Scientist: The target is a Rieske (2Fe-2S) protein from a Flavobacteriales bacterium, and the site is a patch of loops, strands and a little helix.

The target sequence is: MGGEGIRWHRTGVTHAGDMQEGVPARVHVAGKAICLVRWKGRVHALLDRCPHQGNSFAGGWCEGEHLVCPAHRKGFNLATGHSRGGGTDRATVIPVQERPDGLYVGLARSGLKIFGMRLW

The starting nanobody is: QVQLVESGGGLVQAGGSLRLSCTASGRTFSNLVMAWFRQAPGKEREFLATVYVRIGRTYYMDSVKGRFTISRDKGKNTVYLQMDSLKPEDTAVYYCTAVEIGEISKRYWGQGTQVTVSS

Structure prediction before any mutation:
Amino acid sequence: MGGEGIRWHRTGVTHAGDMQEGVPARVHVAGKAICLVRWKGRVHALLDRCPHQGNSFAGGWCEGEHLVCPAHRKGFNLATGHSRGGGTDRATVIPVQERPDGLYVGLARSGLKIFGMRLW
Amino acid sequence: QVQLVESGGGLVQAGGSLRLSCTASGRTFSNLVMAWFRQAPGKEREFLATVYVRIGRTYYMDSVKGRFTISRDKGKNTVYLQMDSLKPEDTAVYYCTAVEIGEISKRYWGQGTQVTVSS
Repeated sequence: MGGEGIRWHRTGVTHAGDMQEGVPARVHVAGKAICLVRWKGRVHALLDRCPHQGNSFAGGWCEGEHLVCPAHRKGFNLATGHSRGGGTDRATVIPVQERPDGLYVGLARSGLKIFGMRLW
Repeated sequence: QVQLVESGGGLVQAGGSLRLSCTASGRTFSNLVMAWFRQAPGKEREFLATVYVRIGRTYYMDSVKGRFTISRDKGKNTVYLQMDSLKPEDTAVYYCTAVEIGEISKRYWGQGTQVTVSS
């Protein structure tokens, strides 16, 4: 979602073209575990925590429009996070940008205050 | 660390077939997700196909789907790429790669093997 209140962080992935299609992998960004996956030519990012029981998506795969968690084969839409099959669980989708120097993810800024001019 | 050794490249006529092999060592083979990439002169490296060694799940890019088959032999720590119906556009250096499940930034690469498809 929008640019205001979002801070863009390097993921450490410098060549998105070297990602295997449909193979989710975990990176750590700003203290959070983030799942990155390239699927059908687009890079997607989600919090690397399956909403069912908190397992990592690493070791999972993509089918259609969904990321499949390896633990219980639960599928989550890559664009919206909604559970496949009508469940109430929802994965957290993270904004991603492909820049010339690599992949970035957008995370909510913590504590930017107009009067508290520090925080950087 | 993981070491990868490719073999099976060569010169083949259009319409022909080749089978590439890639033998992995240095880590538990079943924990790998292995893939083939290729790079033609002057082009960027292109992902082709992958196999999850433990469960055998595969994925193929549309450009090679139906013509290329990735497979593995866990007993030989080897992944294969069977390439059928080869076209001159398939001419490239083919690379075997591996990652351990969950590791995107630590990809291991073989030396590459040349495939040349003549018209």

How do they meet?

Colleague: Numbering each chain sequentially, rather than by an antibody scheme, the binder's framework covers target Asp18, Gln20 and Glu21, while its CDR loops reach Val23, Ala25 and Trp61. All structures and binding effects here are computed, not measured.

Scientist: With that as the baseline, what does p.Tyr52Ile in CDR2 do to the strength of the complex?

Colleague: It's predicted to weaken it. Binder Tyr52 lies against target Val23, Gly60 and Trp61 and hydrogen-bonds to the Gly60 backbone. Isoleucine's side chain cannot make that bond, which may matter, though this design has no reliable pose.

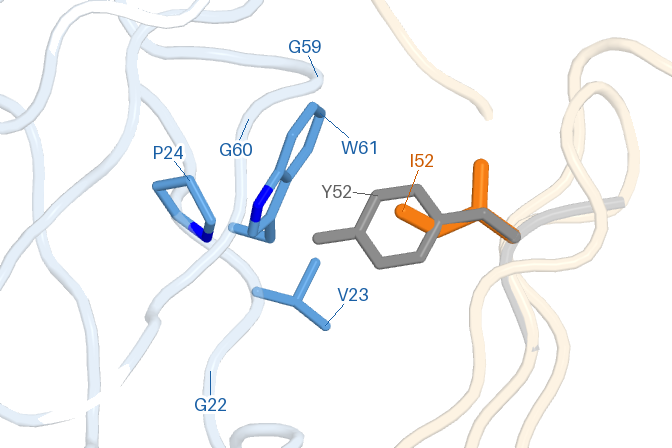
The p.Tyr52Ile swap near target Val23, Gly60 and Trp61, with the old side chain gray, the new one orange and target residues blue. Here and below, any dashes link polar atoms that lie close in one sampled model; some don't hold up in repeat predictions, and the text doesn't count them.

Scientist: What happens to binding if we go with p.Glu103Ile in CDR3?

Colleague: It's roughly unchanged in the prediction. Binder Glu103 has no stable partner, so removing its charge probably costs little. Where the isoleucine sits is uncertain, and the baseline stays.

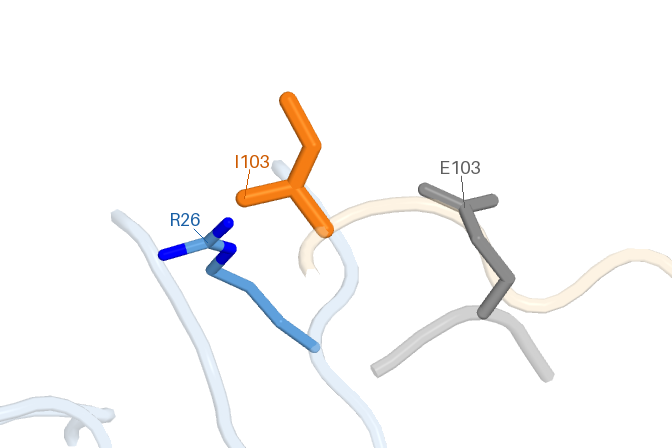
The p.Glu103Ile swap, overlaid on the baseline pose near target Arg26.

Scientist: Is p.Ile55Thr in CDR2 an upgrade over the baseline?

Colleague: No, it's a predicted sideways move. Binder Ile55 only grazes target Trp61, and the smaller, polar threonine makes no lasting contact, so little seems at stake.

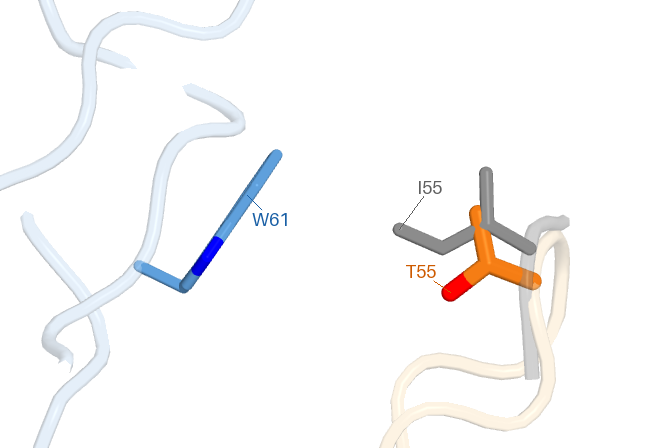
The p.Ile55Thr swap beside target Trp61.

Scientist: What do p.Tyr52Thr, p.Arg57Gln and p.Ile104Met together do to the complex?

Colleague: They weaken it in the model, leaving no dependable pose. In CDR2, threonine may not reach target Gly60, and glutamine lacks the charge for Arg57's salt bridge to target Glu63. In CDR3, methionine replaces a branched side chain resting on target Ala25. No single swap can take the blame.

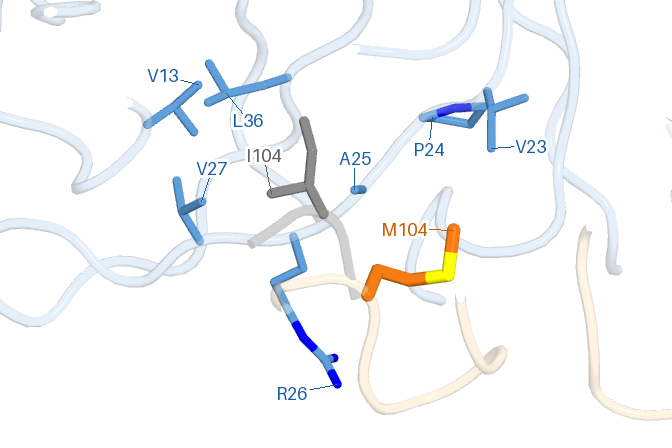
The p.Ile104Met swap, overlaid near target Ala25, Arg26 and Val27.

Scientist: What happens to binding with p.Tyr59Trp in CDR2?

Colleague: Predicted binding gets weaker. Binder Tyr59 nestles against target Glu21 and Trp39. Tryptophan keeps the aromatic character but may be too bulky there, although its placement is uncertain.

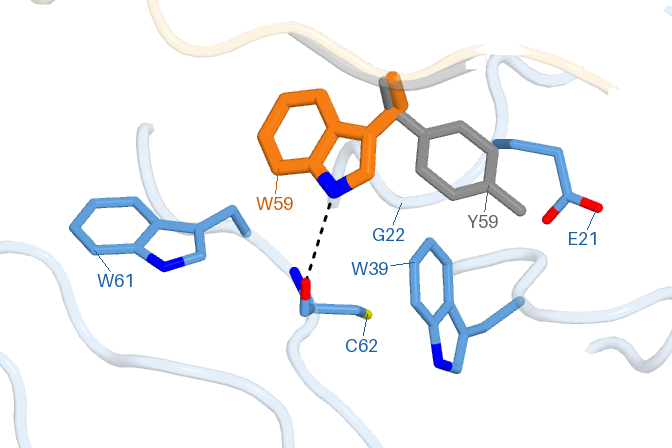
The p.Tyr59Trp swap beside target Glu21 and Trp39.

Scientist: Is combining p.Tyr52Glu, p.Tyr59Thr and p.Ile104Phe an upgrade?

Colleague: No, it's a predicted downgrade. The binder gives up the rings that cover target Val23 and Trp39, and gains bulk where it meets Ala25. Any of these could hurt, and there's no trustworthy pose to separate them.

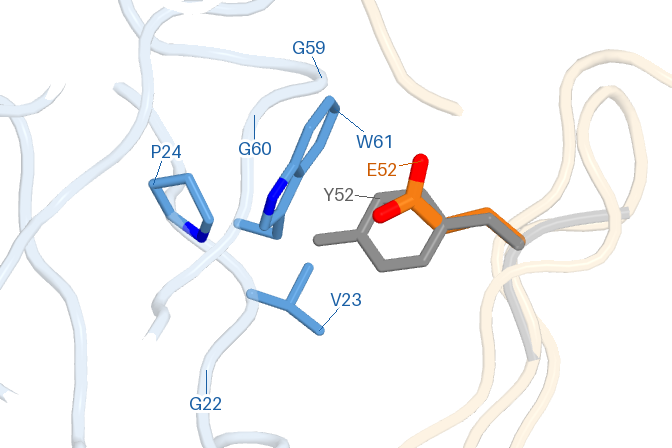
The p.Tyr52Glu swap, overlaid near target Val23, Gly60 and Trp61.

Scientist: What do p.Arg57Glu, p.Ile104Phe and p.Arg107Ala do to the strength of the complex?

Colleague: They're expected to weaken it. Binder position 57 now carries the same charge as its former partner, target Glu63. In CDR3, Arg107, which bonds to the target Asp18 backbone and leans on Gln20, loses most of its side chain, while position 104 grows. These are only possible causes, since the new arrangement is unresolved.

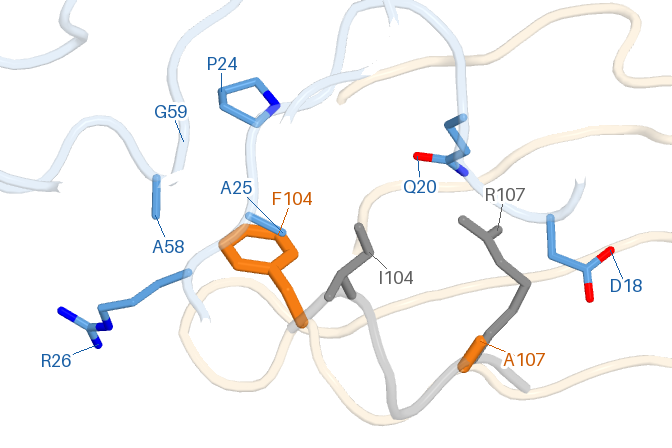
The p.Ile104Phe and p.Arg107Ala swaps, overlaid near target Asp18, Gln20 and Ala25.

Scientist: What happens if we go with p.Ile55Pro?

Colleague: Nothing really; computed binding is about the same. Proline loses the glancing contact with target Trp61, as threonine does, and the loop apparently tolerates its rigidity. We still have the starting baseline.

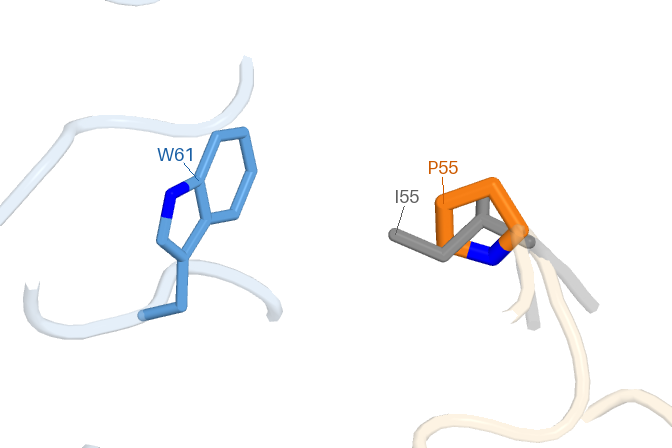
The p.Ile55Pro swap beside target Trp61.

Scientist: Is p.Val33Met in CDR1 an upgrade for binding?

Colleague: No, it's modelled as a downgrade. Binder Val33 sits against target Val23. Methionine is also hydrophobic but longer, so crowding is plausible, though no firm pose confirms it.

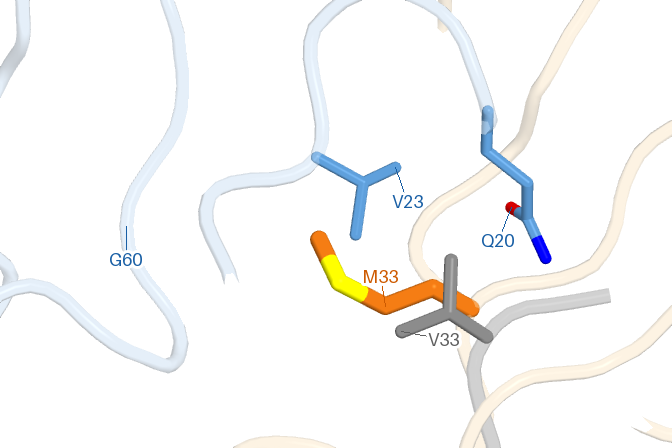
The p.Val33Met swap among target Gln20, Val23 and Gly60.

Scientist: What does p.Arg57Phe do to the complex?

Colleague: It weakens it, by the prediction. Binder Arg57 rests on target Trp61 and pairs with Glu63, though it also sits near the like-charged Arg73. Phenylalanine removes both attraction and repulsion, and without a clear pose I can't say why the trade is unfavorable.

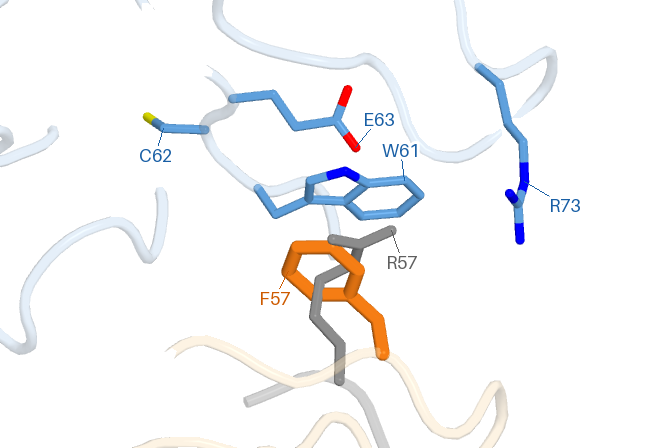
The p.Arg57Phe swap near target Trp61, Glu63 and Arg73.

Scientist: What happens to binding with p.Asn31Asp and p.Val33Ala in CDR1, plus p.Ile55Thr?

Colleague: Predicted binding improves greatly, and all three enter the baseline. Binder Ala33 keeps the contact with target Val23 and adds a hydrogen bond from its own backbone to target Gln20, perhaps because a smaller side chain allows a closer approach. Binder Ile101 also picks up target Ala58, while Arg57 loses its salt bridge and Arg107 its packing against target Gln20. Binder Asp31 and Thr55 have no steady partners, but this design alone can't assign the credit.

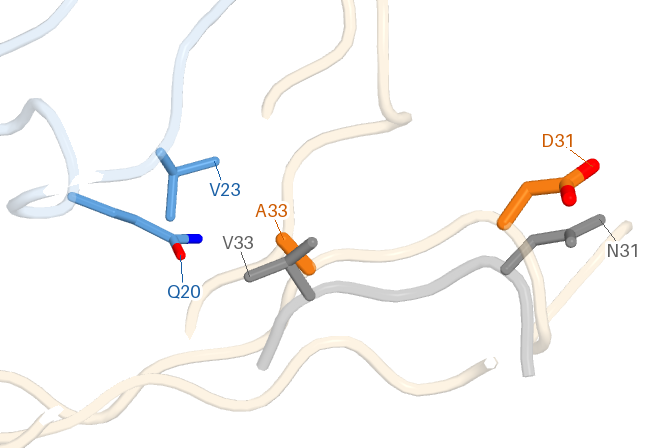
The p.Val33Ala and p.Asn31Asp swaps, with target Gln20 and Val23.

Scientist: Are p.Tyr59Asn, p.Ala98His and p.Ile104Glu an upgrade over that new baseline?

Colleague: No, they're a large predicted downgrade, with no settled pose. In the baseline, binder Ile104 touches target Val13, Ala25, Arg26 and Val27 and pairs backbones with Arg26. That largely hydrophobic patch should suit glutamate poorly. But the binder also loses Tyr59's ring and enlarges CDR3's Ala98 beside target Gln20, so the cause may be shared.

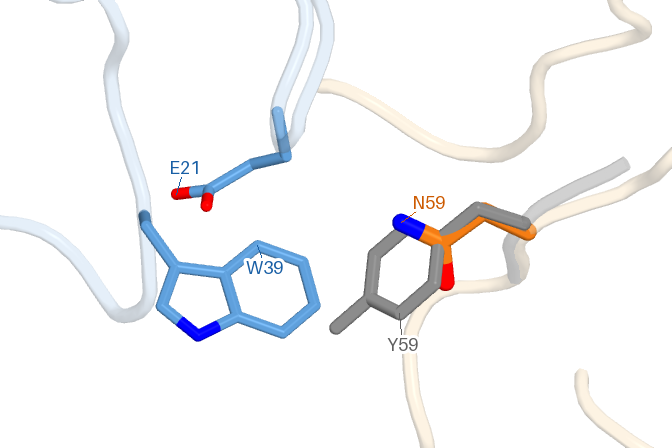
The p.Tyr59Asn swap, overlaid near target Glu21 and Trp39.

Scientist: What do p.Ala33Val, p.Met34Phe and p.Arg57His do to the strength of the complex?

Colleague: They weaken it sharply in the model. Valine may disrupt the backbone bond to target Gln20, phenylalanine adds a ring where CDR1 just brushes that residue, and histidine shortens the side chain lying on target Trp61. The pose is too uncertain to tell these apart.

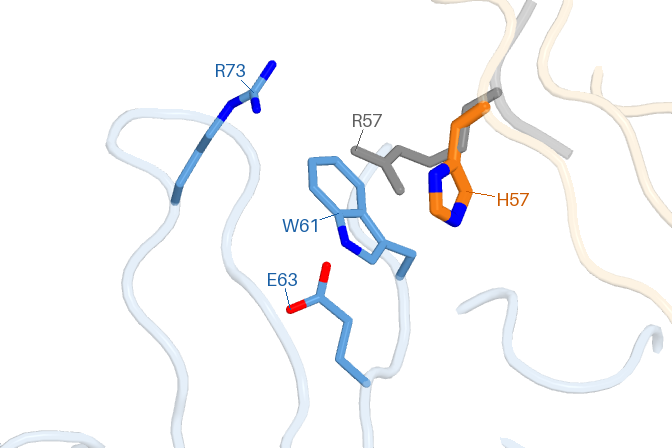
The p.Arg57His swap near target Trp61, Glu63 and Arg73.

Scientist: What happens with p.Ala33Val alone?

Colleague: Predicted binding gets far weaker. Binder Asp31 and Thr55 remain, so this isolates Ala33 as necessary for the earlier gain. No convincing pose emerges, but a tight space by target Gln20 and Val23 would explain why alanine beats valine and valine beats methionine.

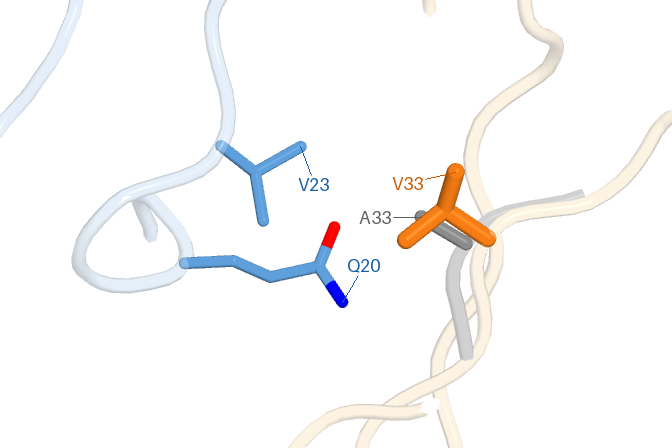
The p.Ala33Val swap beside target Gln20 and Val23.

Scientist: Is p.Thr97Leu, at the base of CDR3, an upgrade?

Colleague: No, it's a steep downgrade in predicted binding. Binder Thr97 hardly meets target Gln20, and the leucine design can't be placed reliably, so the contacts don't explain a loss this large.

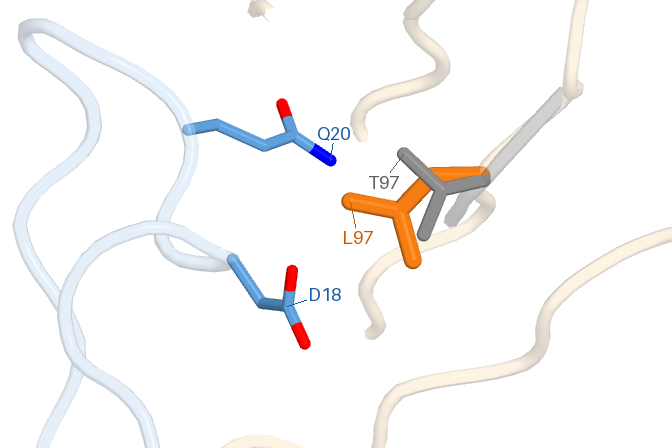
The p.Thr97Leu swap, overlaid near target Asp18 and Gln20.

Scientist: What does p.Tyr52Gln do to the complex?

Colleague: It's predicted to strengthen it, and it joins the baseline. Binder Gln52 gives up tyrosine's packing against target Val23, Gly59 and Gly60 but keeps the hydrogen bond to the Gly60 backbone. That suggests a donor with enough reach matters more than a ring. Isoleucine and charged glutamate have no side-chain donor and threonine is short, though those designs use the starting baseline and two include other swaps.

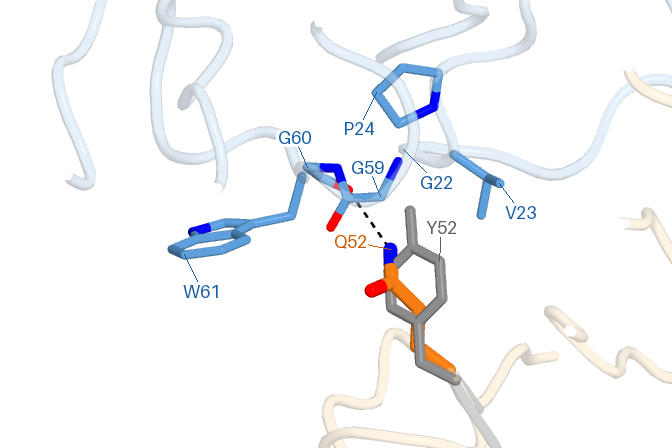
The p.Tyr52Gln swap near target Val23, Gly59 and Gly60.

Scientist: What happens to binding if we go with p.Glu103Asp?

Colleague: It improves in the prediction, so the swap carries forward. Binder Glu103 only skims target Arg26 and His28, whereas Asp103 makes a backbone-to-backbone hydrogen bond with Arg26. Binder Ile101 gains one too, and Gln52 settles against target Val23 and Gly59. The charge is unchanged, so the shorter side chain may help CDR3 lie along the target strand.

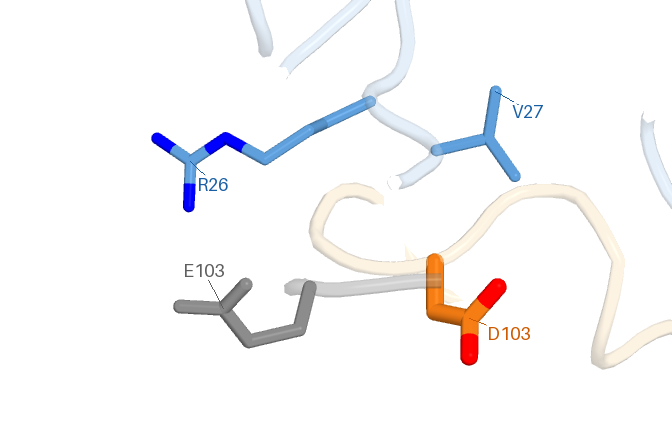
The p.Glu103Asp swap near target Arg26 and Val27, with the old binder overlaid on the new pose.

Scientist: Is p.Ala98His by itself an upgrade over this baseline?

Colleague: No, it's a computed downgrade. Binder Ala98 lightly touches target Gln20, while histidine finds no consistent partner. Binder Thr50 and Arg107 gain contacts with Gln20, but Met61 loses target Glu21, so the added bulk may shift the fit unfavorably.

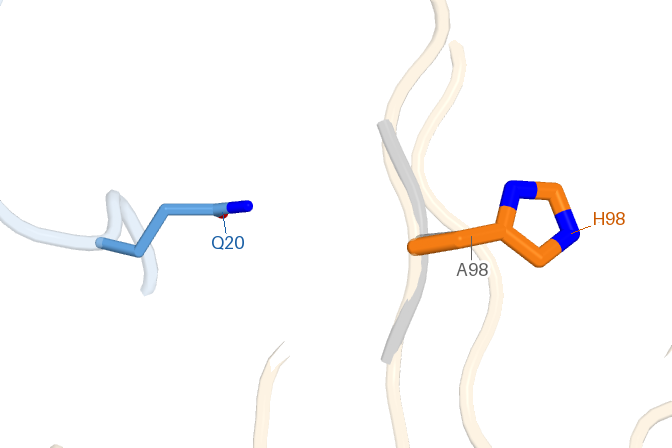
The p.Ala98His swap beside target Gln20.

Scientist: Which design comes out best overall?

Colleague: The one carrying p.Asn31Asp, p.Val33Ala, p.Tyr52Gln, p.Ile55Thr and p.Glu103Asp. It's predicted to bind far better than the start, with a confidently modelled interface.

Its sequence is: QVQLVESGGGLVQAGGSLRLSCTASGRTFSDLAMAWFRQAPGKEREFLATVQVRTGRTYYMDSVKGRFTISRDKGKNTVYLQMDSLKPEDTAVYYCTAVEIGDISKRYWGQGTQVTVSS

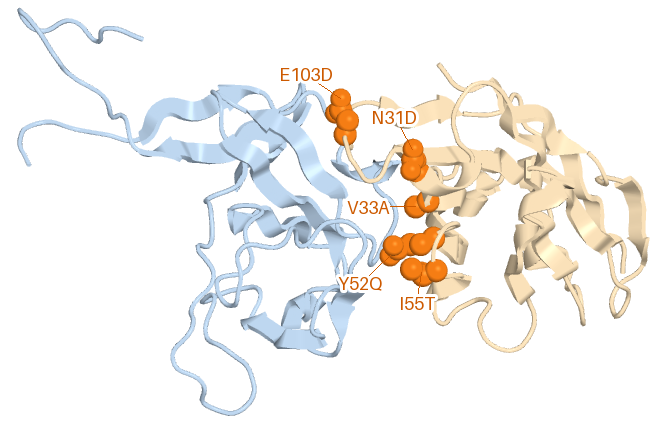
The whole final complex, with the target pale blue, the binder pale orange and side chains that differ from the start as orange spheres.

Scientist: So what does this target want from a binder?

Colleague: The predictions favor a small alanine at binder position 33, with its backbone bonded to target Gln20, and a glutamine at 52 that reaches the target Gly60 backbone. They also favor CDR3 pairing backbones with target Arg26 through Ile101, the short Asp103 and the hydrophobic Ile104, which covers target Ala25 and Leu36.

Around those, they favor keeping binder Tyr59 against target Glu21 and Trp39, and binder Arg57 on target Trp61. Binder Phe37, Arg107 and Trp109 surround target Asp18, with Arg45 supplying a salt bridge, while Phe47 covers target Gln20 and Glu21, though no swap isolates their worth. Binder position 55 looks tolerant.

They argue against extra bulk at binder positions 33, 59, 97 and 98, isoleucine at 52 and phenylalanine at 57. A charge at 104 also looks risky, though that rests on a design with several swaps.